The surface this binder covers lies on the NifU N-terminal domain-containing protein of the NIF system for FeS cluster assembly. It takes in a sheet with aromatic and aliphatic side chains, a neighbouring helix bearing phenylalanines, and several loops that mix charged and nonpolar residues.

Target sequence: MKKKKNKKIGDVIGKNKGKSWLYTGIVKDHFFHPRNVLLDETNYQYDGKGIAGNPLCGDIMALWIKVDPKTQKIKDCKWRTYGCASAISATSMLSVMVTEKGGIAVKKALNLKPQQIIERLGGLPELKFHCSVLGLDALKEAINDYLKNKETK

The starting design, a minibinder of 64 residues: MERLTFEEAQRRYPGLFLGYRPDNPDDLSDEDIEEEARRIARGLGRRVVRVERAGDIYYFNMER

Modelled complex:
Amino acid sequence: MKKKKNKKIGDVIGKNKGKSWLYTGIVKDHFFHPRNVLLDETNYQYDGKGIAGNPLCGDIMALWIKVDPKTQKIKDCKWRTYGCASAISATSMLSVMVTEKGGIAVKKALNLKPQQIIERLGGLPELKFHCSVLGLDALKEAINDYLKNKETK
Amino acid sequence: MERLTFEEAQRRYPGLFLGYRPDNPDDLSDEDIEEEARRIARGLGRRVVRVERAGDIYYFNMER
């Protein structure tokens, strides 16, 4: 059986035959300098947590938020993933988008679209668009977790 | 392909900060991946202790 040859998306790391040129400098920056990765879980206090998975590739994203109870703005957004370079880069950018400039309201964050993340990254190859959804799905679950807990307190 | 669950991986690798799945694993050597894991860890102000593989995921572990 002849596999249809799509142009392979290169890996961001390694010296693999020029394929890494398909990622923007912003994507590479967020991959090699990921923002807001949760480095120490044992002492991290959070207001909401979400976990999202992609059943087709098996990638997993976990994301935690802290919320200012008075303004309902996200104060902190931490994450960890087992995923591809695009998932890492997109979630790094997402974590900046929701915390920059004093944070955005949780209800506004629920309306974020993958295209907004992709635009901030300067673009992604189309085959990797699904990766931008994983972090966003985890964020929305974290917000819903927060809202559920707020109702019961 | 035998990936760990998120909880299993975090329990097994206490310094775990990222799991990386290459799109083209046959194009990368273990040394390529270790070199870049050190680069990422340095950007976070940490040192990579080990890079461990289970299935198609490489787990990047750092010192505390």
């Amino acid at each position: 059986m002849k596999k249809k040859k799509n142009k392979k998306i290169g890996d961001v790391i390694g010296k693999n035959k020029g394929k890494s040129w398909l990622y923007t400098g912003i994507v590479k920056d967020h991959f090699f300098h990921p923002r807001n990765v949760l480095l120490d879980e044992t002492n991290y206090q959070y207001d909401g947590k979400g976990i999202a998975g992609n059943p087709l590739c098996g990638d997993i994203m976990a994301l935690w938020i802290k919320v200012d109870p008075k303004t309902q703005k996200i104060k902190d957004c931490k994450w960890r993933t087992y995923g591809c370079a695009s998932a890492i880069s997109a979630t790094s950018m997402l974590s900046v988008m929701v915390t920059e400039k004093g944070g955005i309201a949780v209800k506004k964050a629920l309306n974020l679209k993958p295209q907004q993340i992709i635009e901030r990254l300067g673009g992604l190859p189309e085959l990797k668009f699904h990766c931008s959804v994983l972090g966003l799905d985890a964020l929305k679950e974290a917000i819903n977790d927060y809202l559920k807990n707020k109702e019961t307190k | 392909m035998e990936r760990l669950t998120f909880e299993e991986a975090q329990r097994r690798y206490p310094g775990l900060f990222l799991g990386y799945r290459p799109d083209n694993p046959d194009d990368l050597s273990d040394e390529d991946i270790e070199e870049e894991a050190r680069r990422i860890a340095r950007g976070l102000g940490r040192r990579v202790v080990r890079v461990e593989r289970a299935g198609d995921i490489y787990y990047f572990n750092m010192e505390r």

All structures and binding outcomes here are computed predictions, untested by experiment. We compare each mutant with the running best, initially the starting design, and carry a mutation forward only if it ranks higher.

P22H is expected to weaken binding. Pro22, in a binder loop, only grazes target Asp11. Histidine rests against that aspartate, but binder Leu28 loses its own contact with it, and binder Asn24 leaves target Lys8. Proline restricts the backbone, so its value may lie in shaping the loop for its neighbours.

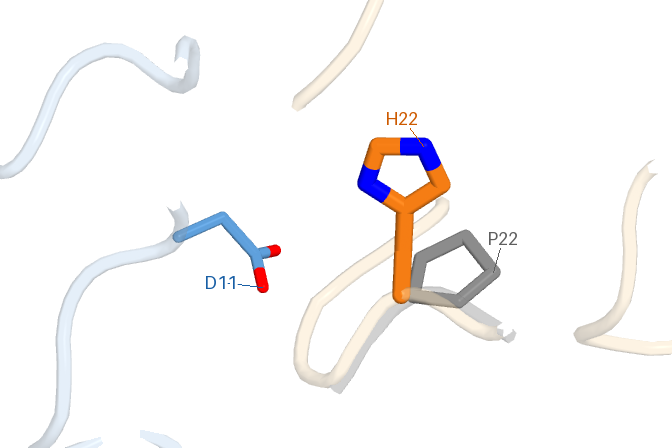
P22H beside target Asp11, with the old side chain in gray, the new one in orange and target residues in blue. Throughout, dashed lines are the polar contacts of just the one model drawn; the discussion ignores those that don't recur across predictions.

Were the binder to take on F17L, the predicted result would be essentially no change in binding. This loop position lies against target Leu39 whether it holds phenylalanine or leucine, which suggests that a nonpolar side chain can serve without being aromatic. A few contacts appear elsewhere to no clear benefit, and Phe17 stays.

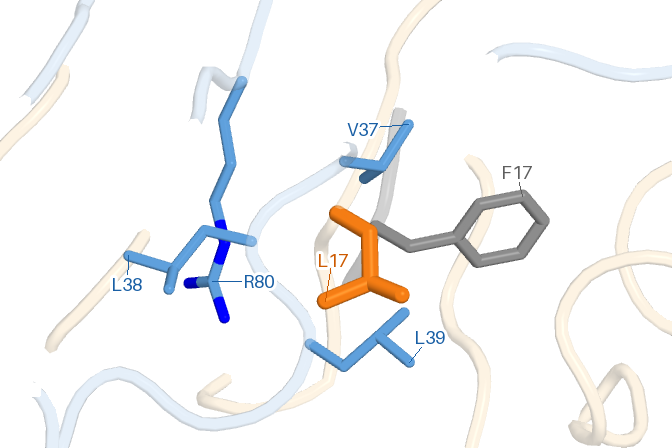
F17L with target Val37, Leu38, Leu39 and Arg80.

Following R39G, the modelled complex shows greatly impaired binding. Arg39, on the binder's second helix, lies against target Phe32, whereas glycine makes no lasting contact. Arginine's long side chain can cover an aromatic ring, and removing it probably costs both that packing and some helix stability, since glycine favors a flexible backbone.

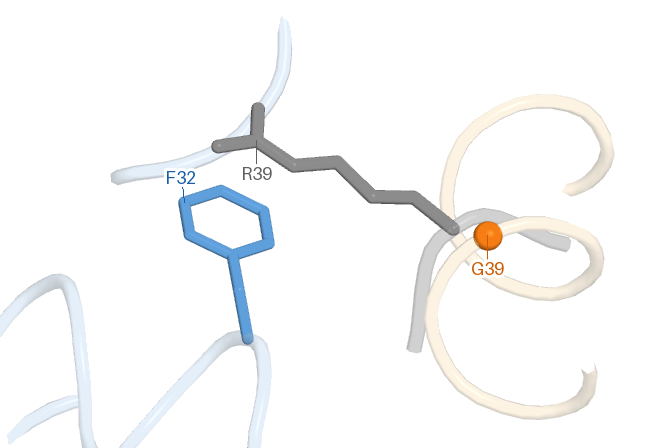
R39G beside target Phe32.

In the presence of Y59F, predicted binding appears diminished. On the binder's third strand, either ring meets target Tyr82, so the local contact does not explain the cost of removing the hydroxyl. Elsewhere, binder Arg3 loses its hydrogen bonds to the backbone of target Cys57 and Gly58, perhaps reflecting a small shift in how the binder sits.

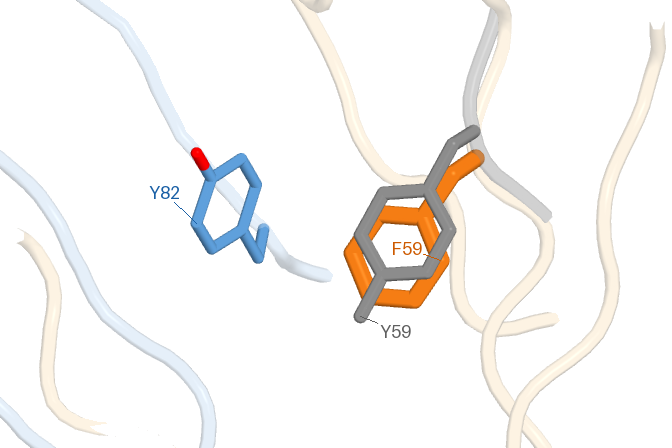
Y59F beside target Tyr82.

D23M is expected to weaken binding. Asp23, in a binder loop, forms a salt bridge with target Lys128 while sitting near the like charge of target Asp11. Methionine removes that repulsion and keeps the backbone hydrogen bond to Asp11, but can only lean on the lysine. The salt bridge seems to be worth more than the repulsion costs.

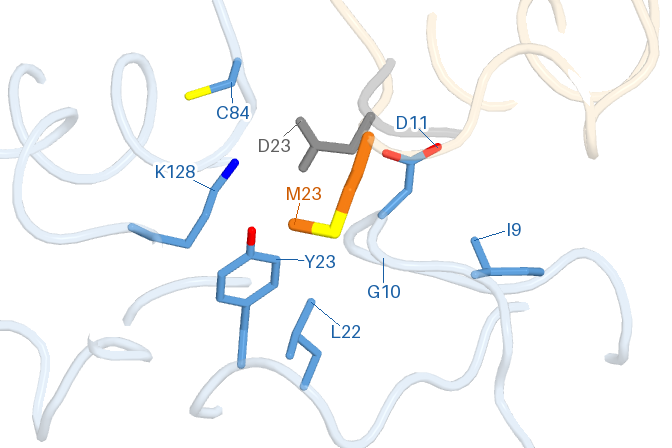
D23M among target residues including Asp11, Tyr23 and Lys128.

Were the binder to take on Y59W, the predicted result would be a large loss of binding. Tryptophan still reaches target Tyr82, but binder Arg3 and Asn24 no longer rest on target Gly58 and Lys8, respectively. The larger ring may disturb the fit. With phenylalanine also ranking below tyrosine, an aromatic ring alone appears insufficient here.

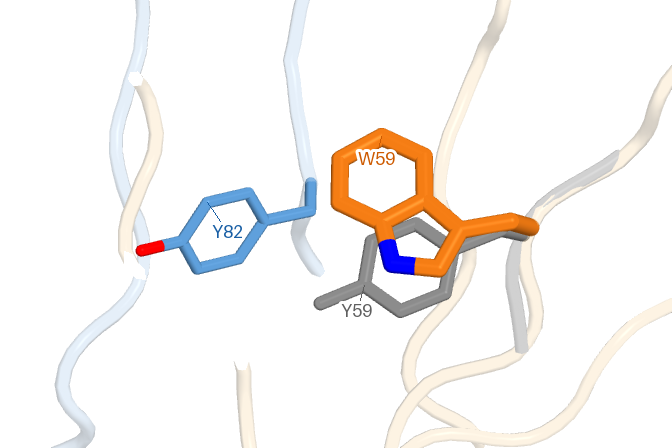
Y59W beside target Tyr82.

Following E36Q, the modelled complex shows about the same binding. Glu36, on the binder's second helix, lies against target Ile13 and Phe32 and has no salt bridge to the target. Glutamine keeps those contacts and adds target Phe31. The negative charge thus looks dispensable, though exchanging one polar group for another brings no clear gain, and the mutation is not kept.

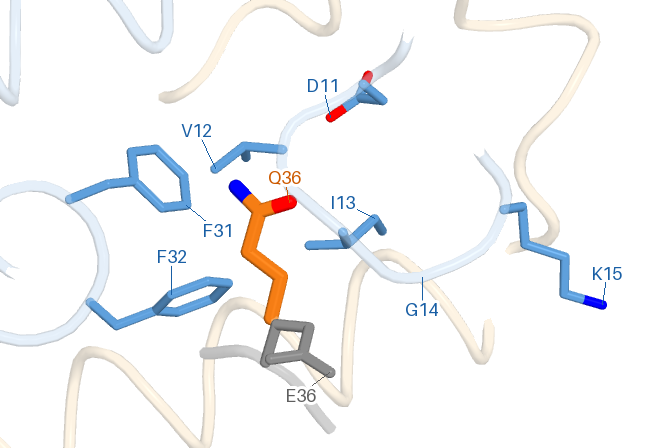
E36Q among target residues including Ile13, Phe31 and Phe32.

In the presence of L16H, predicted binding appears diminished. Leu16, in a binder loop, touches target Tyr82 and hydrogen-bonds through its backbone to target Arg80. Histidine holds neither contact and finds no steady replacement. A bulky, polar ring may be hard to accommodate where this loop meets the target's sheet.

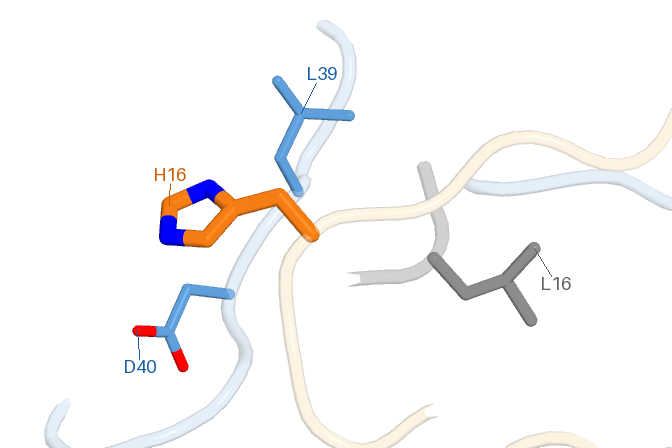
L16H near target Leu39 and Asp40, with the old binder laid onto the new pose.

P22N is expected to weaken binding sharply. Asparagine has no lasting contact with the target, and its neighbours suffer: binder Tyr20 and Asp23 both lose hydrogen bonds to target Asp11, and Tyr20 also leaves target Ile13. As with histidine, the likely lesson is that proline helps position the residues around it while contributing little contact itself.

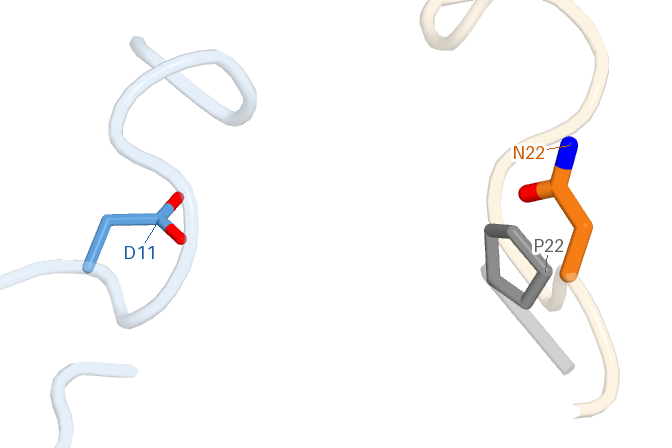
P22N beside target Asp11.

Were the binder to take on R21F, the predicted result would be a severe loss of binding. Arg21, on the binder's first strand, forms a salt bridge with target Asp59, touches Cys57 and pairs backbone to backbone with Gly83. The mutant cannot be placed reliably on the target, so its contacts are unknown. Losing the charge that complements Asp59 is a plausible cause, even though arginine also sits near the positive target Lys128.

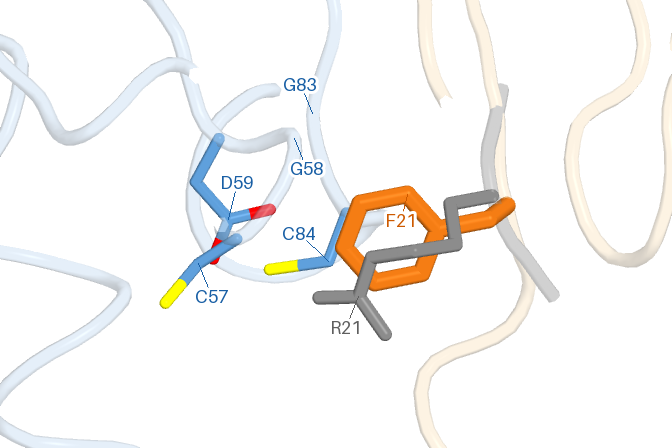
R21F with target Cys57, Gly58, Asp59, Gly83 and Cys84.

Following L18D, predicted binding is greatly impaired. Leu18, also on the binder's first strand, rests against target Trp79. With aspartate there, no trustworthy bound arrangement emerges. Burying a carboxylate beside a tryptophan would strip away its water without supplying a countercharge, which may account for the size of the loss.

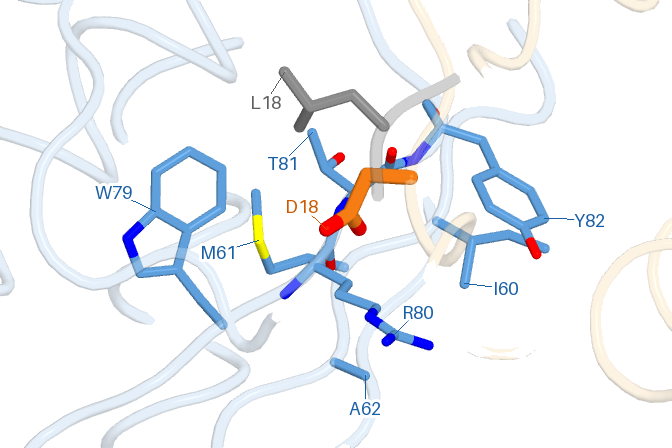
L18D laid onto the earlier design's pose, near target residues including Trp79, Thr81 and Tyr82.

In the presence of L16A, predicted binding appears enhanced. Alanine gives up leucine's packing against target Tyr82, and the backbone hydrogen bond moves from target Arg80 to Tyr82. Binder Phe6 now reaches target Ile51 and Trp64, although binder Arg3 lets go of target Cys57 and Gly58. A small side chain may let the binder settle against the sheet in a way that leucine and histidine do not. This mutant becomes the running best.

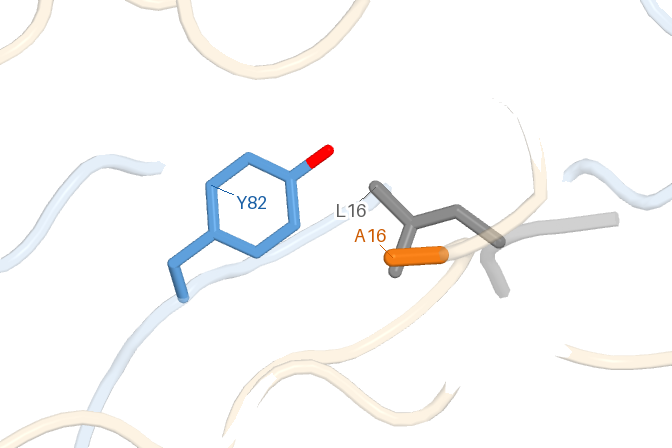
L16A beside target Tyr82.

L18W, added to the design carrying L16A, is expected to weaken binding greatly. Here binder Leu18 contacts target Val37 and Trp79. Tryptophan keeps Val37 and reaches target Pro34 and Ile88, but loses Trp79. Binder Phe6 also leaves target Ile51, and binder Gln10 loses a hydrogen bond to target Tyr82. Taken with L18D, this suggests a site that is selective for size as well as nonpolar character.

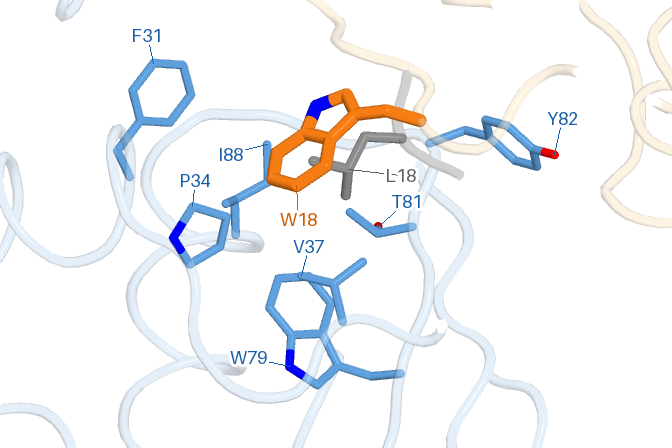
L18W among target residues including Pro34, Val37, Trp79 and Ile88.

Were the binder to take on Q10A, the predicted result would be a large loss of binding. In the running best, Gln10 extends from the first helix to hydrogen-bond with target Arg80 and Tyr82. A methyl group can make neither bond, and the mutant's placement on the target is uncertain. We can infer that these polar links help anchor the helix to the target's sheet.

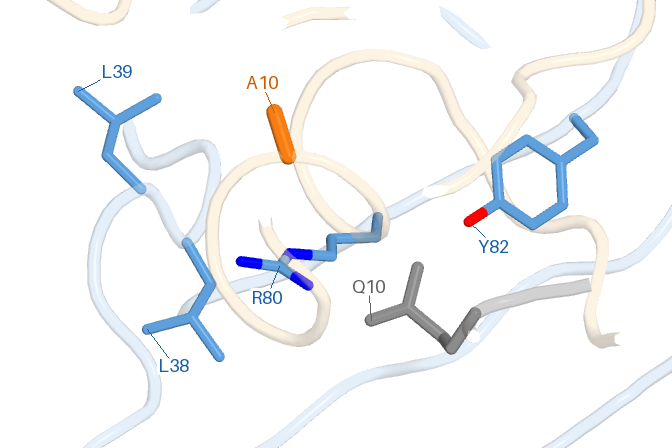
Q10A laid onto the earlier design's pose, with target Leu38, Leu39, Arg80 and Tyr82.

Following R3L, the modelled complex shows essentially unchanged binding. Arg3, near the binder's amino terminus, hydrogen-bonds to the backbone of target Pro55 in the running best, while leucine lies against target Gly58. Such different side chains ranking alike suggests that this position carries little of the interface. Arg3 is retained.

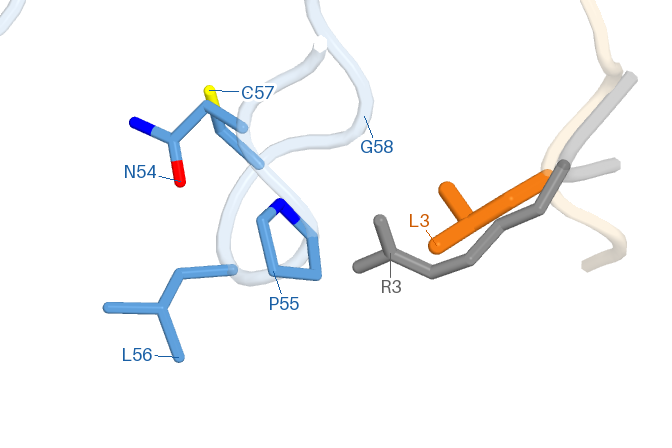
R3L beside the target loop from Asn54 to Gly58.

In the presence of G43S, predicted binding appears enhanced. Gly43, on the binder's second helix, scarcely reaches target His33. Serine sits against that histidine and adds a hydrogen bond to the backbone of target Phe32. Its small polar side chain seems to fill a gap, and replacing glycine may also steady the helix. G43S joins L16A in the running best.

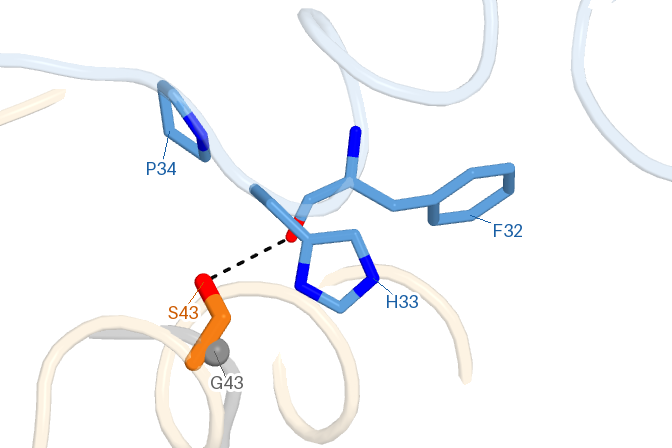
G43S with target Phe32, His33 and Pro34.

Y20L is expected to weaken binding substantially. Tyr20, on the binder's first strand, nestles against target Phe31, Cys84 and Ala85 and hydrogen-bonds to target Asp11. Leucine keeps Phe31 and Ala85 and picks up target Ile13, but loses Cys84 and the hydrogen bond. The salt bridge from binder Asp27 to target Lys19 goes too. Tyrosine probably suits this site because it combines a broad ring with a polar tip.

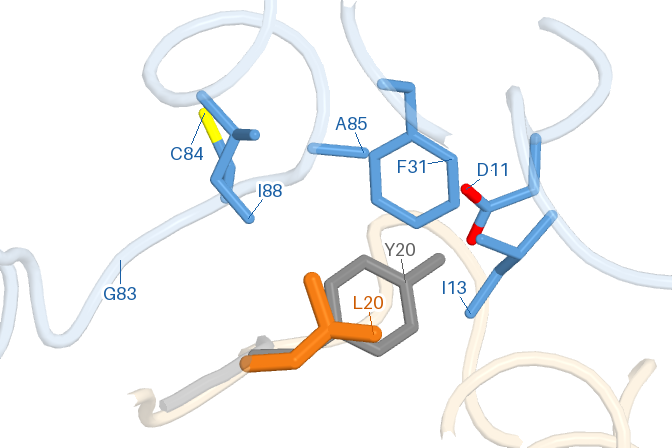
Y20L among target residues including Asp11, Ile13, Phe31, Cys84 and Ala85.

Were the binder to take on E36I, the predicted result would be an improvement in binding. In the running best, Glu36 lies against target Ile13, Phe31 and Phe32, all nonpolar. Isoleucine keeps these and adds target Val12. Elsewhere, binder Ser43 gains a hydrogen bond to target His33, and binder Arg64 pairs with target Glu41, though close to the like charge of target Arg80. Since glutamine made little difference in the starting design, the gain probably comes from matching a hydrophobic patch more than from removing a charge. E36I is carried forward.

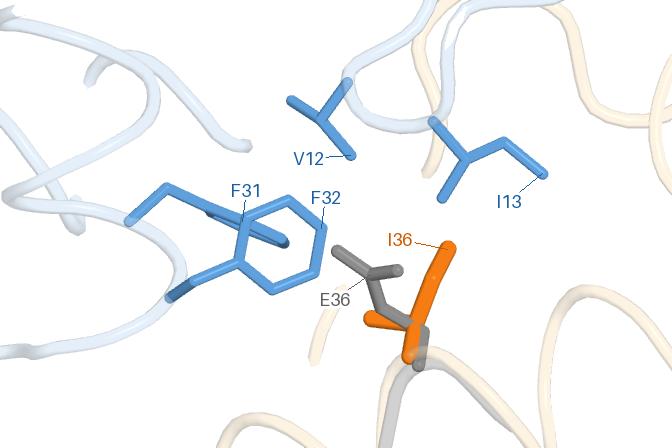
E36I with target Val12, Ile13, Phe31 and Phe32.

The best design of the series combines L16A, G43S and E36I. It ranks far above the starting design in predicted binding, and its interface is modelled with confidence.

Its sequence is: MERLTFEEAQRRYPGAFLGYRPDNPDDLSDEDIEEIARRIARSLGRRVVRVERAGDIYYFNMER

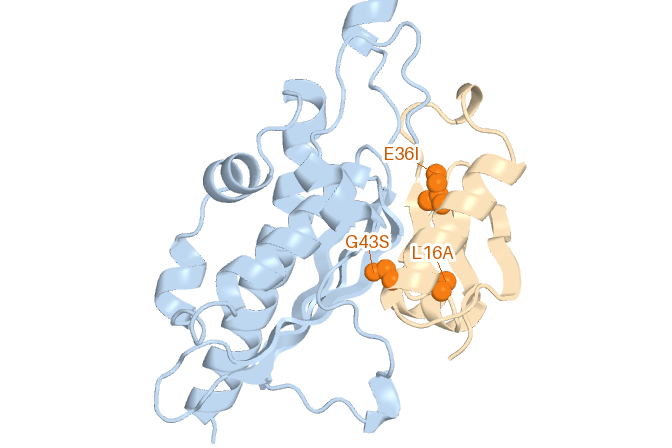
The whole final complex, with the target in pale blue, the binder in pale orange and the side chains changed by L16A, E36I and G43S as orange spheres.

For this target, the predictions favor a binder whose first strand pairs with the target backbone, through binder Gly19 and Arg21 opposite target Thr81 and Gly83. That strand does best with a medium-sized nonpolar Leu18 against target Trp79, an aromatic Tyr20 against target Phe31 and Ala85, and a positive Arg21 facing target Asp59. Around target Arg80 and Tyr82, the preferred binder residues are a hydrogen-bonding Gln10, a small Ala16 and Tyr59 with its hydroxyl intact.

Along the binder's second helix, the predictions favor a hydrophobic Ile36 on the patch around target Ile13 and Phe31, a long Arg39 over target Phe32, and a small polar Ser43 beside target His33. In the preceding binder loop they favor Pro22, probably for its shape, and a negative Asp23 for target Lys128. Binder positions 3 and 17 both tolerate leucine. The changes to avoid, on these predictions, are a negative charge or a very large ring at position 18, histidine at 16, glycine at 39, other aromatics at 59, replacement of Pro22, and nonpolar substitutes for the polar and charged side chains at 10, 20, 21 and 23.